Target, the flagellar biosynthesis repressor FlbT from Alphaproteobacteria: MPLKLSLPRGEKLVVNGAVIKNDGPDVNLVFENQAHIMRQKDIMTLEEATSPGRRIYLAMQCAYMFTDRHAEHLSDFGSLLSEFREAAPSADPITKKIMQLAQDGDLYGALKECRKLIDYEQEILQHVQ

Starting design, a 63-residue minibinder: MSRYERLQRRPLEALRAAAGGSGDADFIADPEEAYALIARVRPAIREFYRQMLRILREADRRR

Backbone model:
Amino acid sequence: MPLKLSLPRGEKLVVNGAVIKNDGPDVNLVFENQAHIMRQKDIMTLEEATSPGRRIYLAMQCAYMFTDRHAEHLSDFGSLLSEFREAAPSADPITKKIMQLAQDGDLYGALKECRKLIDYEQEILQHVQ
Amino acid sequence: MSRYERLQRRPLEALRAAAGGSGDADFIADPEEAYALIARVRPAIREFYRQMLRILREADRRR
């Protein structure tokens, strides 16, 4: 995974839990090996975590970004995902994939799949009054 | 406003109450403060998330 990122002046990036801000001119970065990277646009805030699916994303985000309390964040993620699966069995293709990615240690992949879970959640709730 | 939409606002209200009204924890700016706020807020909003899960179950049955 050689990842190339553009990082404009003033924009932030999280790399292995460290918050980096580009305080100079626009740059292009190349990550030549594995790192836990999140762009600012992909980080969910607590204010945004207003649904069960979004809370699952937040828990995985914490597990991915932060090394301390890693086991606690994974436990939280697992509990929330289990509750979601019980509530919405129709989401099993997505929730099973999230579980598999997390079990394989592909936490960024799990985060991406959690975004699909959020989209699915919105779809099935569109008919609730 | 739907029942689900009204319920979605409750976690935000609880977050703001726990944080004293200024409470956008910004994971980018202060990860440790974000941790602390999550821990403080979780008990206060647990019932709302359980109610959201019941609504989700109802919606899932309609599929």

The site was mostly helical. The binder's first helix lay along target Leu46, Glu47 and Thr50, and its connecting loop reached toward target Lys12 and Ile43. Its second helix ran from target Phe66 and Arg69, past Pro52 and Phe84, to Ile124 and Leu125. All structures and outcomes here are model predictions, untested by experiment. Mutations always refer to the binder.

## Variant 1: Arg3, Arg16, Ile28

Arginines 3 and 16 were changed to lysine, and isoleucine 28 to methionine. Arg3 had grazed target Gln129, Arg16 had formed a salt bridge with target Glu47, and Ile28 had rested against target Lys12, Gln40 and Ile43. Predicted affinity was essentially unchanged, and the starting design stayed the running best. Neither lysine held a contact, while Met28 added target Val14 and a backbone hydrogen bond to target Lys12. Gains and losses may have cancelled.

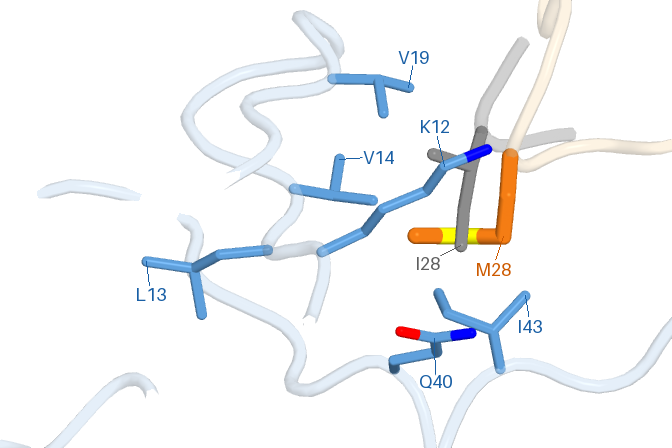
Isoleucine 28 to methionine near target Lys12, Val14, Gln40 and Ile43, with the old side chain gray, the new one orange and target residues blue. Throughout, dashed lines are the polar contacts of just the one model drawn; the text goes by what most predictions agree on, which may be fewer bonds.

## Variant 2: Phe27

In the loop, phenylalanine 27 was changed to tryptophan. The phenyl ring had touched target Thr45, Leu46, Leu58, Cys62 and Phe66. The variant was about level by the score and was not kept. Tryptophan retained those neighbors and hydrogen-bonded to the backbone of target Met44, a bond that perhaps only replaced one to water.

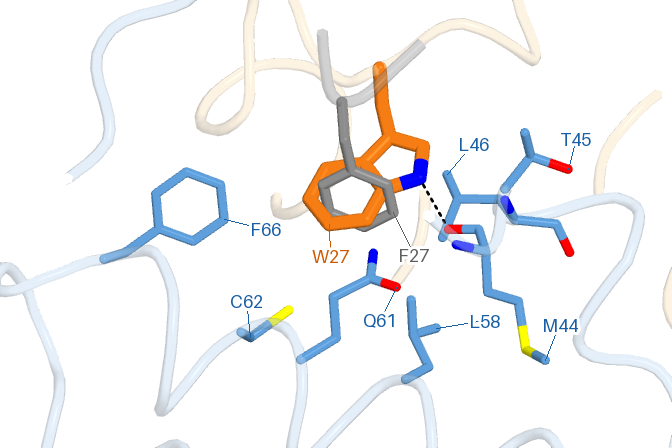
Phenylalanine 27 to tryptophan, with target Met44, Leu46, Leu58 and Phe66.

## Variant 3: Tyr4

The mutation was tyrosine 4 to phenylalanine, where the first helix met target Leu125. Predicted affinity increased, making this the running best. Phe4 kept that contact and also reached target Ser51 and Pro52, while binder Arg3 and Gln8 gained hydrogen bonds to the target's Gln129 backbone and Thr50, respectively. Removing the hydroxyl probably let the ring settle into a largely nonpolar spot.

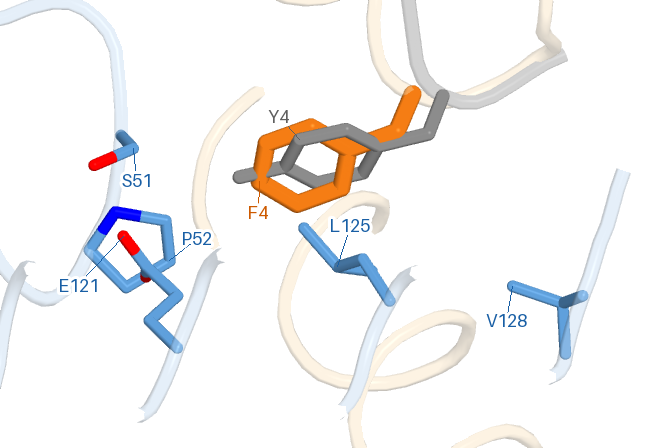
Tyrosine 4 to phenylalanine, with target Ser51, Pro52 and Leu125.

## Variant 4: Val41

In the second helix, valine 41, which had no lasting target contact, was changed to isoleucine. The variant underperformed the running best in silico. Ile41 found no partner either. Binder Tyr49 traded a hydrogen bond to the backbone of target Ala49 for one to that of Leu80, and binder Gln8 lost its bond to target Thr50, suggesting an indirect effect of the added bulk.

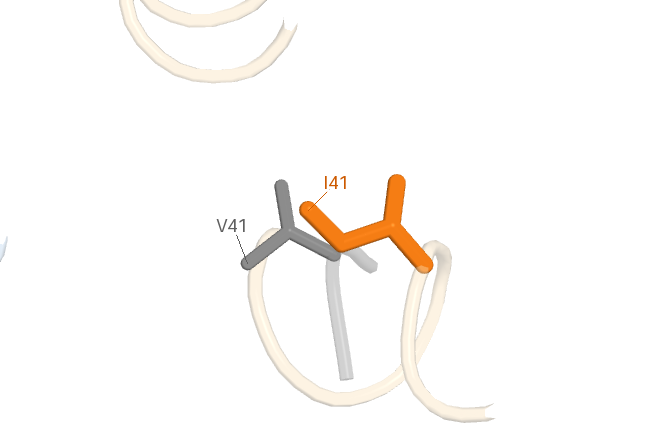
Valine 41 to isoleucine, with no target residue close enough to draw.

## Variant 5: Leu12, Asp26, Phe27

Leucine 12 was changed to alanine, aspartate 26 to glutamate and phenylalanine 27 to tryptophan. Leu12 had leaned on target Glu47 and Phe27 on target Leu46, while Asp26 had no stable partner. The result was a poorer predicted binder. Ala12 and Glu26 only brushed the target, and Trp27 lay against target Lys12, Val14, Val19, Ile43 and Thr45. Either the lost leucine packing or the relocated ring could have been responsible.

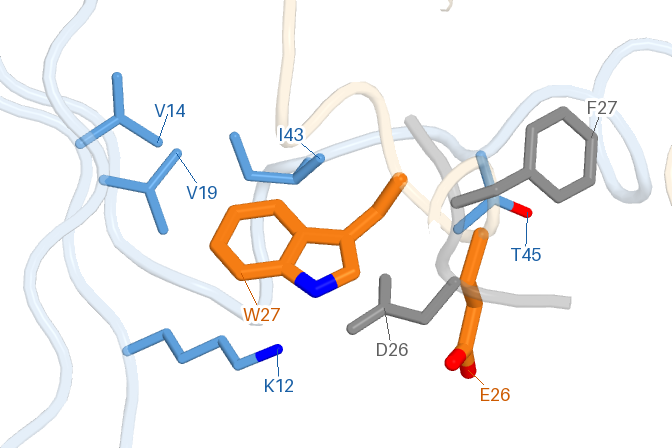
Phenylalanine 27 to tryptophan and aspartate 26 to glutamate near target Lys12, Ile43 and Thr45, with the old binder overlaid on the new pose.

## Variant 6: Glu32, Tyr35

Early in the second helix, glutamate 32 was changed to aspartate and tyrosine 35 to phenylalanine. Glu32 had paired with target Arg69 but sat near the like-charged target Asp68; Tyr35 had contacted target Arg69 and His73. This variant was expected to be a stronger binder and became the running best. Asp32 gave up both the salt bridge and the repulsion, and Phe35 added target Glu72. Charge relief or better ring packing may have helped, but the pair did not separate these effects.

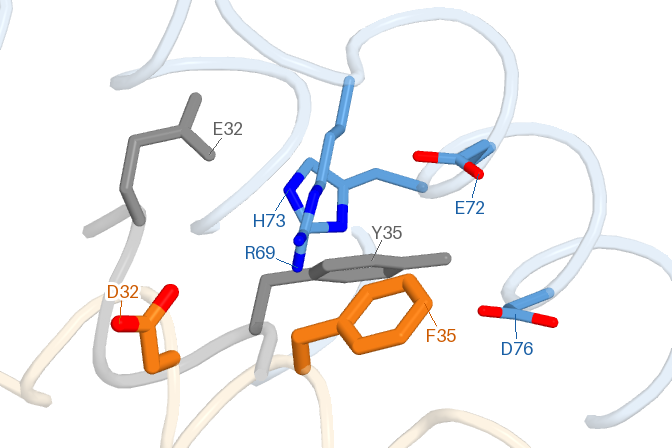
Tyrosine 35 to phenylalanine and glutamate 32 to aspartate near target Arg69, Glu72 and His73, with the old binder overlaid.

## Variant 7: Leu12, Asp26

Leucine 12 to alanine and aspartate 26 to glutamate returned without the tryptophan. Leu12 had covered target Leu46 and Glu47, and Asp26 had skimmed target Thr45 and Glu47. Predicted affinity decreased sharply. Ala12 scarcely reached the target, Glu26 held no contact, and binder Phe4 slipped off target Pro52. The loss of leucine's nonpolar surface seemed the likelier cause, although it was not isolated.

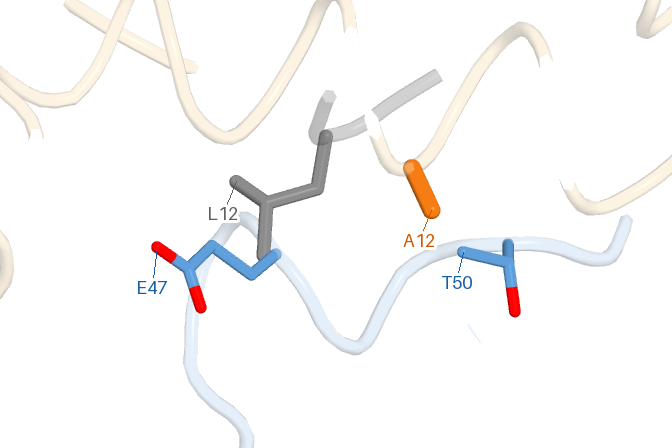
Leucine 12 to alanine near target Glu47 and Thr50, with the old binder overlaid.

## Variant 8: Leu12, Asp26, Phe35

This variant combined leucine 12 to arginine, aspartate 26 to glycine and phenylalanine 35 to tyrosine. Leu12 and Asp26 began as in variant 7, and Phe35 had lain against target Arg69, Glu72 and His73. By the score, it was far inferior. Arg12 touched target Thr50 without pairing with Glu47, Gly26 had no partner, and Tyr35 hydrogen-bonded to the backbone of target Asp68. Losing Leu12 was again a plausible cause, possibly compounded by a looser loop.

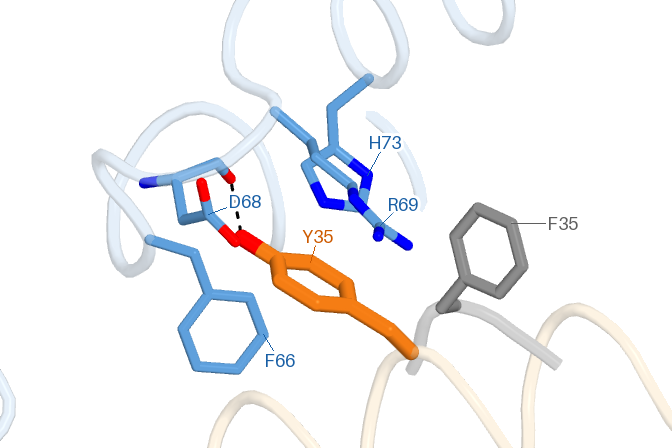
Phenylalanine 35 to tyrosine near target Asp68, Arg69 and His73, with the old binder overlaid.

## Variant 9: Pro11, Leu15, Val41

Proline 11 was changed to threonine, leucine 15 to isoleucine and valine 41 to isoleucine. None had kept a persistent target contact in the running best. The combination outperformed that design in silico and replaced it. Thr11 met target Thr50, Ile15 met target Leu46 and Glu47, and Ile41 also reached target Leu46. Enclosing that leucine with branched side chains probably helped, and removing proline may have regularized the first helix. Ile41 alone had been unfavorable earlier, so either its setting mattered or the other mutations outweighed it.

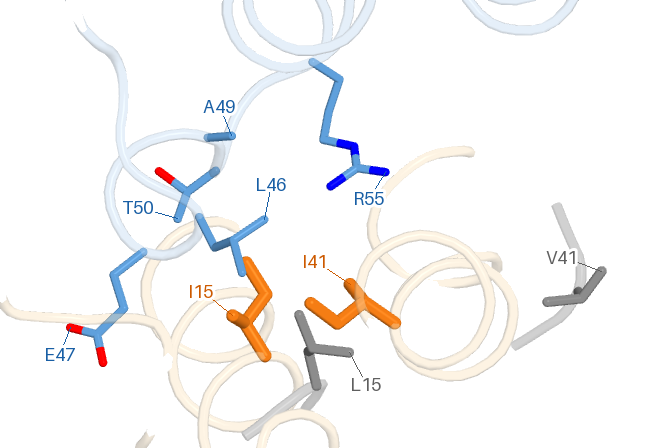
Leucine 15 and valine 41 to isoleucine near target Leu46, Glu47 and Thr50, with the old binder overlaid.

## Variant 10: Phe35

Phenylalanine 35 to tyrosine was tried alone, at the ring touching target Arg69 and Glu72. Predicted affinity hardly moved, and phenylalanine stayed. Tyr35 had the same partners, suggesting that the hydroxyl mattered little on this polar surface.

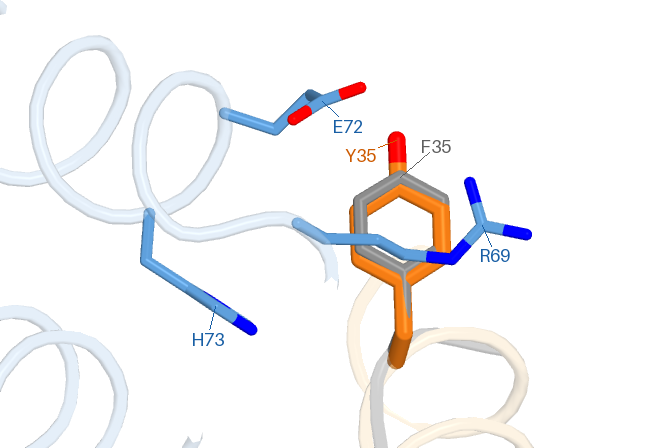
Phenylalanine 35 to tyrosine, with target Arg69, Glu72 and His73.

## Variant 11: Asp24, Asp26

The loop mutations were aspartate 24 to leucine and aspartate 26 to glycine. Asp24 had sat against the similarly charged target Glu47, and Asp26 had formed a salt bridge with target Lys12. The variant roughly matched the running best in silico and was set aside. Leu24 contacted target Leu46 and Glu47 without the repulsion, which may have offset the bridge lost with Gly26.

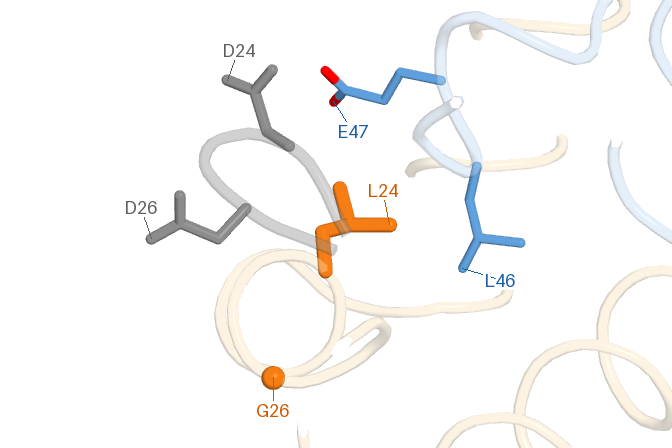
Aspartate 24 to leucine and aspartate 26 to glycine near target Leu46 and Glu47, with the old binder overlaid.

## Variant 12: Ile28, Pro31, Phe35

Isoleucine 28 was changed to leucine, proline 31 to phenylalanine and phenylalanine 35 to leucine. Ile28 had grazed target Phe66, Pro31 had rested on target Phe66 and Asp68, and Phe35 on target Arg69 and Glu72. A much weaker binder was expected. Leu28 met target Ile43, Phe31 kept only target Phe66, and Leu35 shifted to target Cys62 and His73. Binder Ala34 and Ile41 lost their packing, so the start of the second helix may have been unseated.

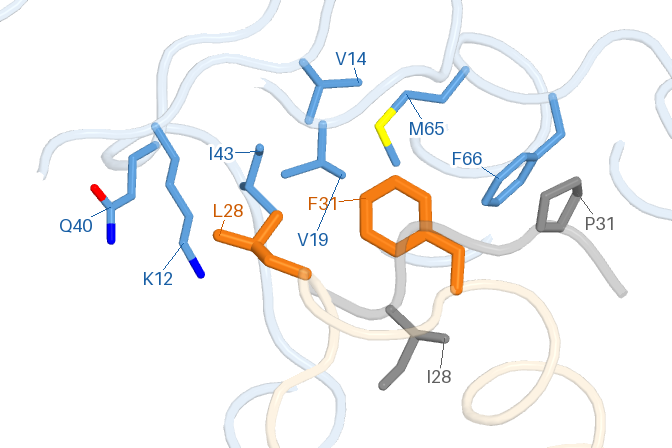
Isoleucine 28 to leucine and proline 31 to phenylalanine, with target Ile43, Met65 and Phe66.

## Variant 13: Phe4, Asp24, Leu53

The mutations were phenylalanine 4 to leucine, aspartate 24 to glutamate and leucine 53 to valine. Phe4 had spanned target Ser51, Pro52 and Leu125, Asp24 had adjoined target Glu47, and Leu53 had touched target Pro52, Glu83 and Ala87. Predicted affinity decreased. Leu4 retained only target Leu125 and Val53 only target Glu83, while Glu24 made glancing contact. Both smaller side chains withdrew from target Pro52, a likely source of the loss.

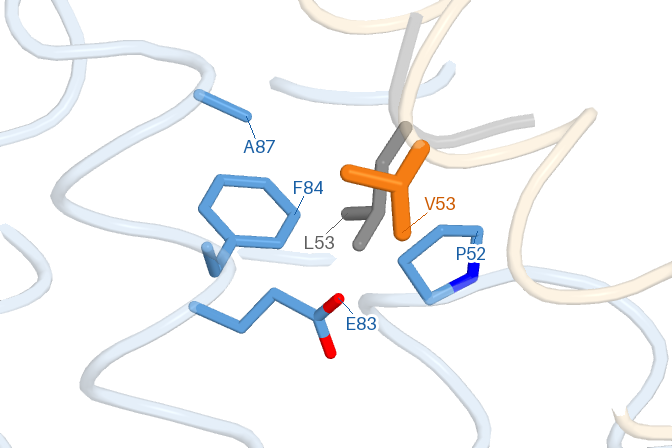
Leucine 53 to valine, with target Pro52, Glu83, Phe84 and Ala87.

## Variant 14: Arg3, Ile15

Arginine 3 was changed to leucine and isoleucine 15 to valine. Arg3 had hydrogen-bonded to the backbone of target Gln129, and Ile15 had contacted target Leu46 and Glu47. The variant was comparable by the score, so the running best stood. Leu3 made no lasting contact, whereas Val15 preserved the packing. The arginine's bond appeared dispensable.

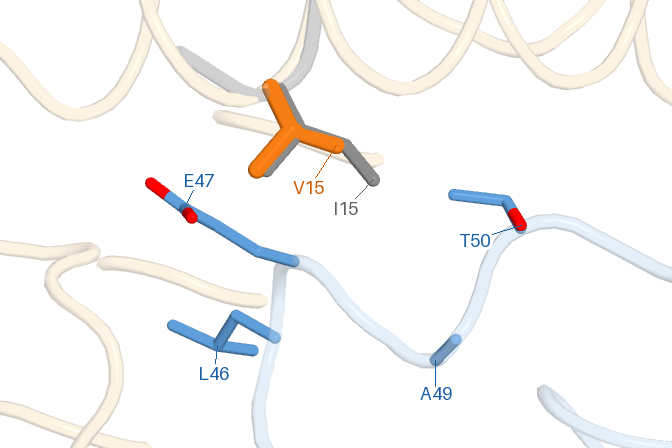
Isoleucine 15 to valine, with target Leu46, Glu47, Ala49 and Thr50.

## Variant 15: Arg3, Ile15

From those same contacts, arginine 3 was changed to glutamate and isoleucine 15 to leucine. This gave a poorer predicted binder. Glu3 had no stable partner. Leu15 still touched target Leu46 and Glu47, but binder Leu37 and Arg16 lost their respective packing against them. Leucine's different branching may have disturbed its neighbors, or a negative charge may have been unsuitable near the target's acidic last helix.

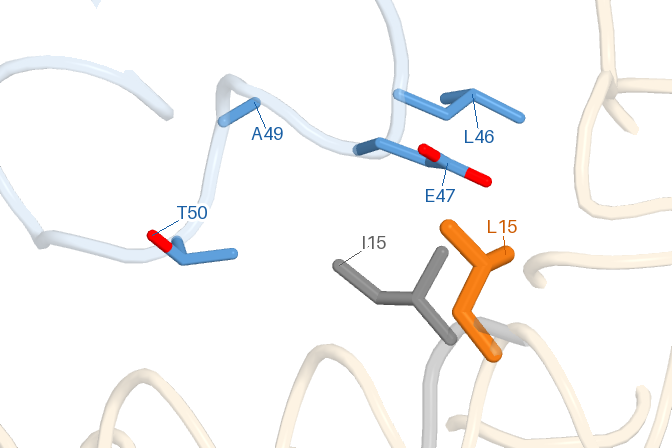
Isoleucine 15 to leucine, with target Leu46, Glu47, Ala49 and Thr50.

## Variant 16: Arg42

Midway along the second helix, arginine 42, the salt-bridge partner of target Asp76, was changed to tyrosine. The variant was inferior by the score. Tyr42 did not engage the target, and binder Tyr49 came away from target Pro52 and Leu80. As the only mutation, it pointed to the value of a positive charge opposite the aspartate.

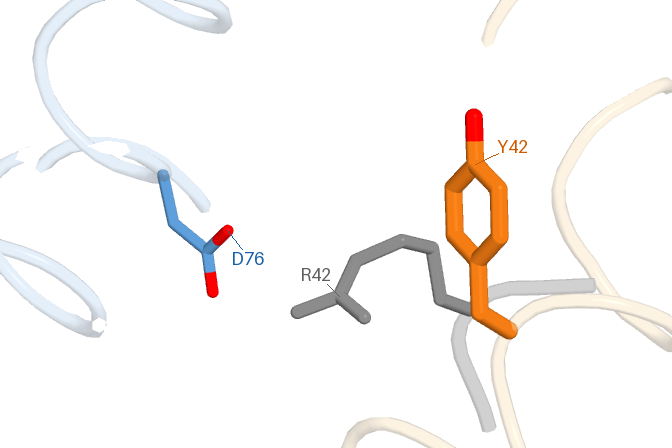
Arginine 42 to tyrosine, with target Asp76.

## Variant 17: Ile15, Leu37, Leu53

Isoleucine 15 was changed to valine, leucine 37 to glutamine and leucine 53 to glutamate. Ile15 and Leu37 had both touched target Leu46, and Leu53 had lain against target Pro52, Glu83 and Ala87. In silico, the variant underperformed. Val15 and Gln37 kept their partners, but Glu53 lost the packing and put a negative charge beside target Glu83. That was the likeliest cause, especially since Val15 had been tolerated before.

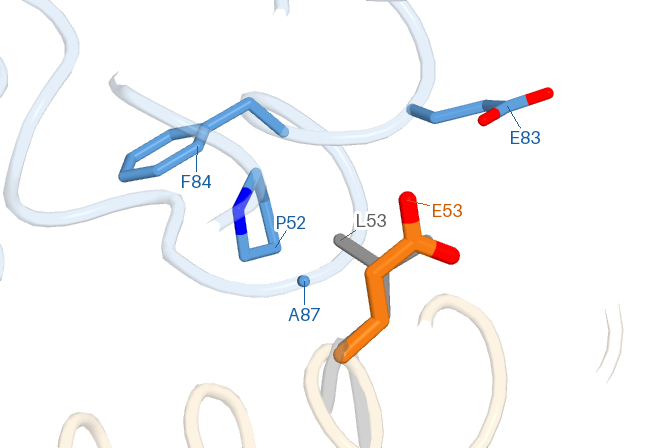
Leucine 53 to glutamate, with target Pro52, Glu83, Phe84 and Ala87.

## Variant 18: Ala36

Alanine 36, which had no regular contact with the target, was changed to arginine. Predicted affinity stayed about the same, and the mutation was not carried forward. Arg36 also went unpartnered, probably facing solvent.

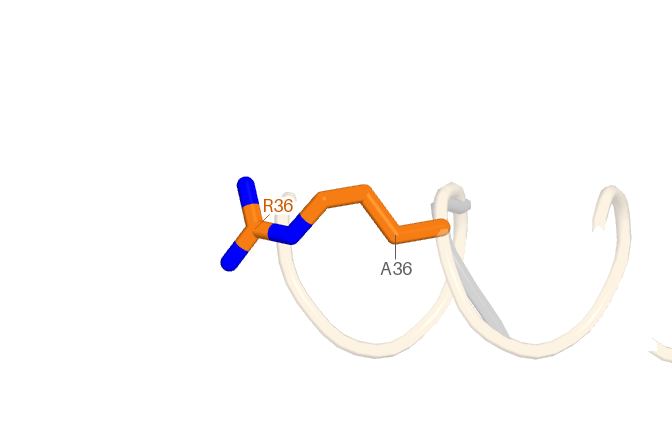
Alanine 36 to arginine, with no target residue close enough to draw.

## Variant 19: Arg3, Pro31

Arginine 3 was changed to lysine and proline 31 to methionine. Arg3 had bonded to the backbone of target Gln129, and Pro31 had sat against target Phe66 and Asp68. The variant was expected to be a far weaker binder. Lys3 lost the bond, Met31 merely brushed target Ile43, and binder Ala34 and Phe35 left target Phe66 and Arg69, respectively. Since Lys3 had been tolerated in variant 1, the proline was probably the costly loss; its rigid ring may position the start of the helix.

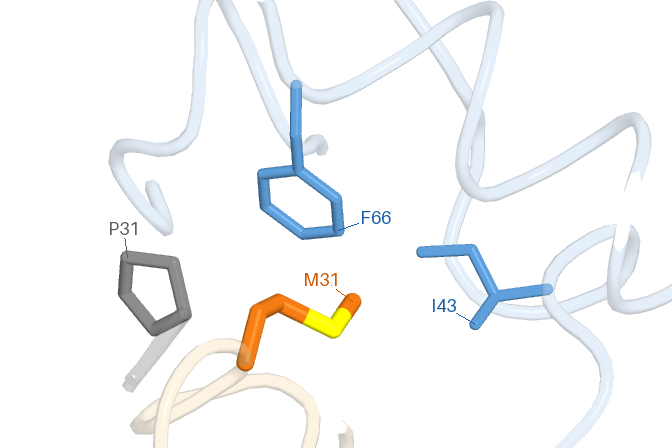
Proline 31 to methionine near target Ile43 and Phe66, with the old binder overlaid.

## The final design

The overall best was variant 9: MSRFERLQRRTLEAIRAAAGGSGDADFIADPDEAFALIARIRPAIREFYRQMLRILREADRRR

It carried tyrosines 4 and 35 to phenylalanine, proline 11 to threonine, glutamate 32 to aspartate, and leucine 15 and valine 41 to isoleucine. It was a far better predicted binder than the starting design, with a confidently modelled interface.

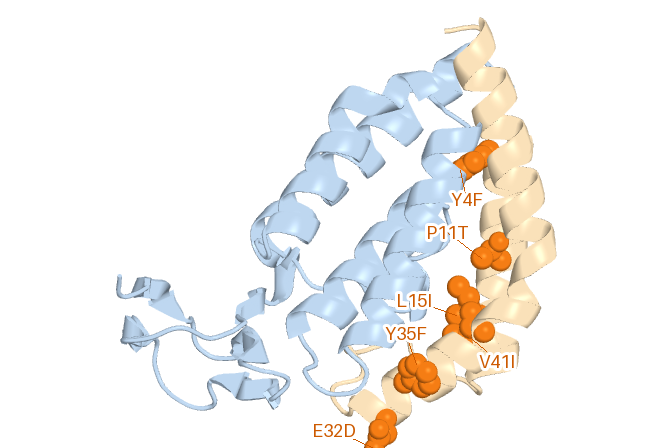
The final complex, with the target pale blue, the binder pale orange and side chains that differ from the start as orange spheres.

## What FlbT wants from a binder

The predictions favored nonpolar cover on two parts of the target. Around target Pro52 and Leu125, this came from binder Phe4, Tyr49, Met52, Leu53 and Leu56, with phenylalanine over tyrosine at position 4 the only gain traced to a single mutation. Around target Leu46, Glu47 and Thr50, it came from binder Thr11, Leu12, Ile15, Leu37 and Ile41, with valine also tolerated at 15. Along the second helix, the predictions favored proline at 31 against target Phe66, phenylalanine or tyrosine at 35 against target Arg69, and arginine at 42 opposite target Asp76.

They disfavored replacing binder Leu12 or Pro31, shrinking Phe4 or Leu53, and placing an acid at 53, although all of that evidence came from combined mutations. Exchanging binder Arg42 for tyrosine was unfavorable by itself. Binder positions 24 and 36 tolerated quite different side chains, and an added hydrogen bond in the loop was not enough to increase predicted affinity.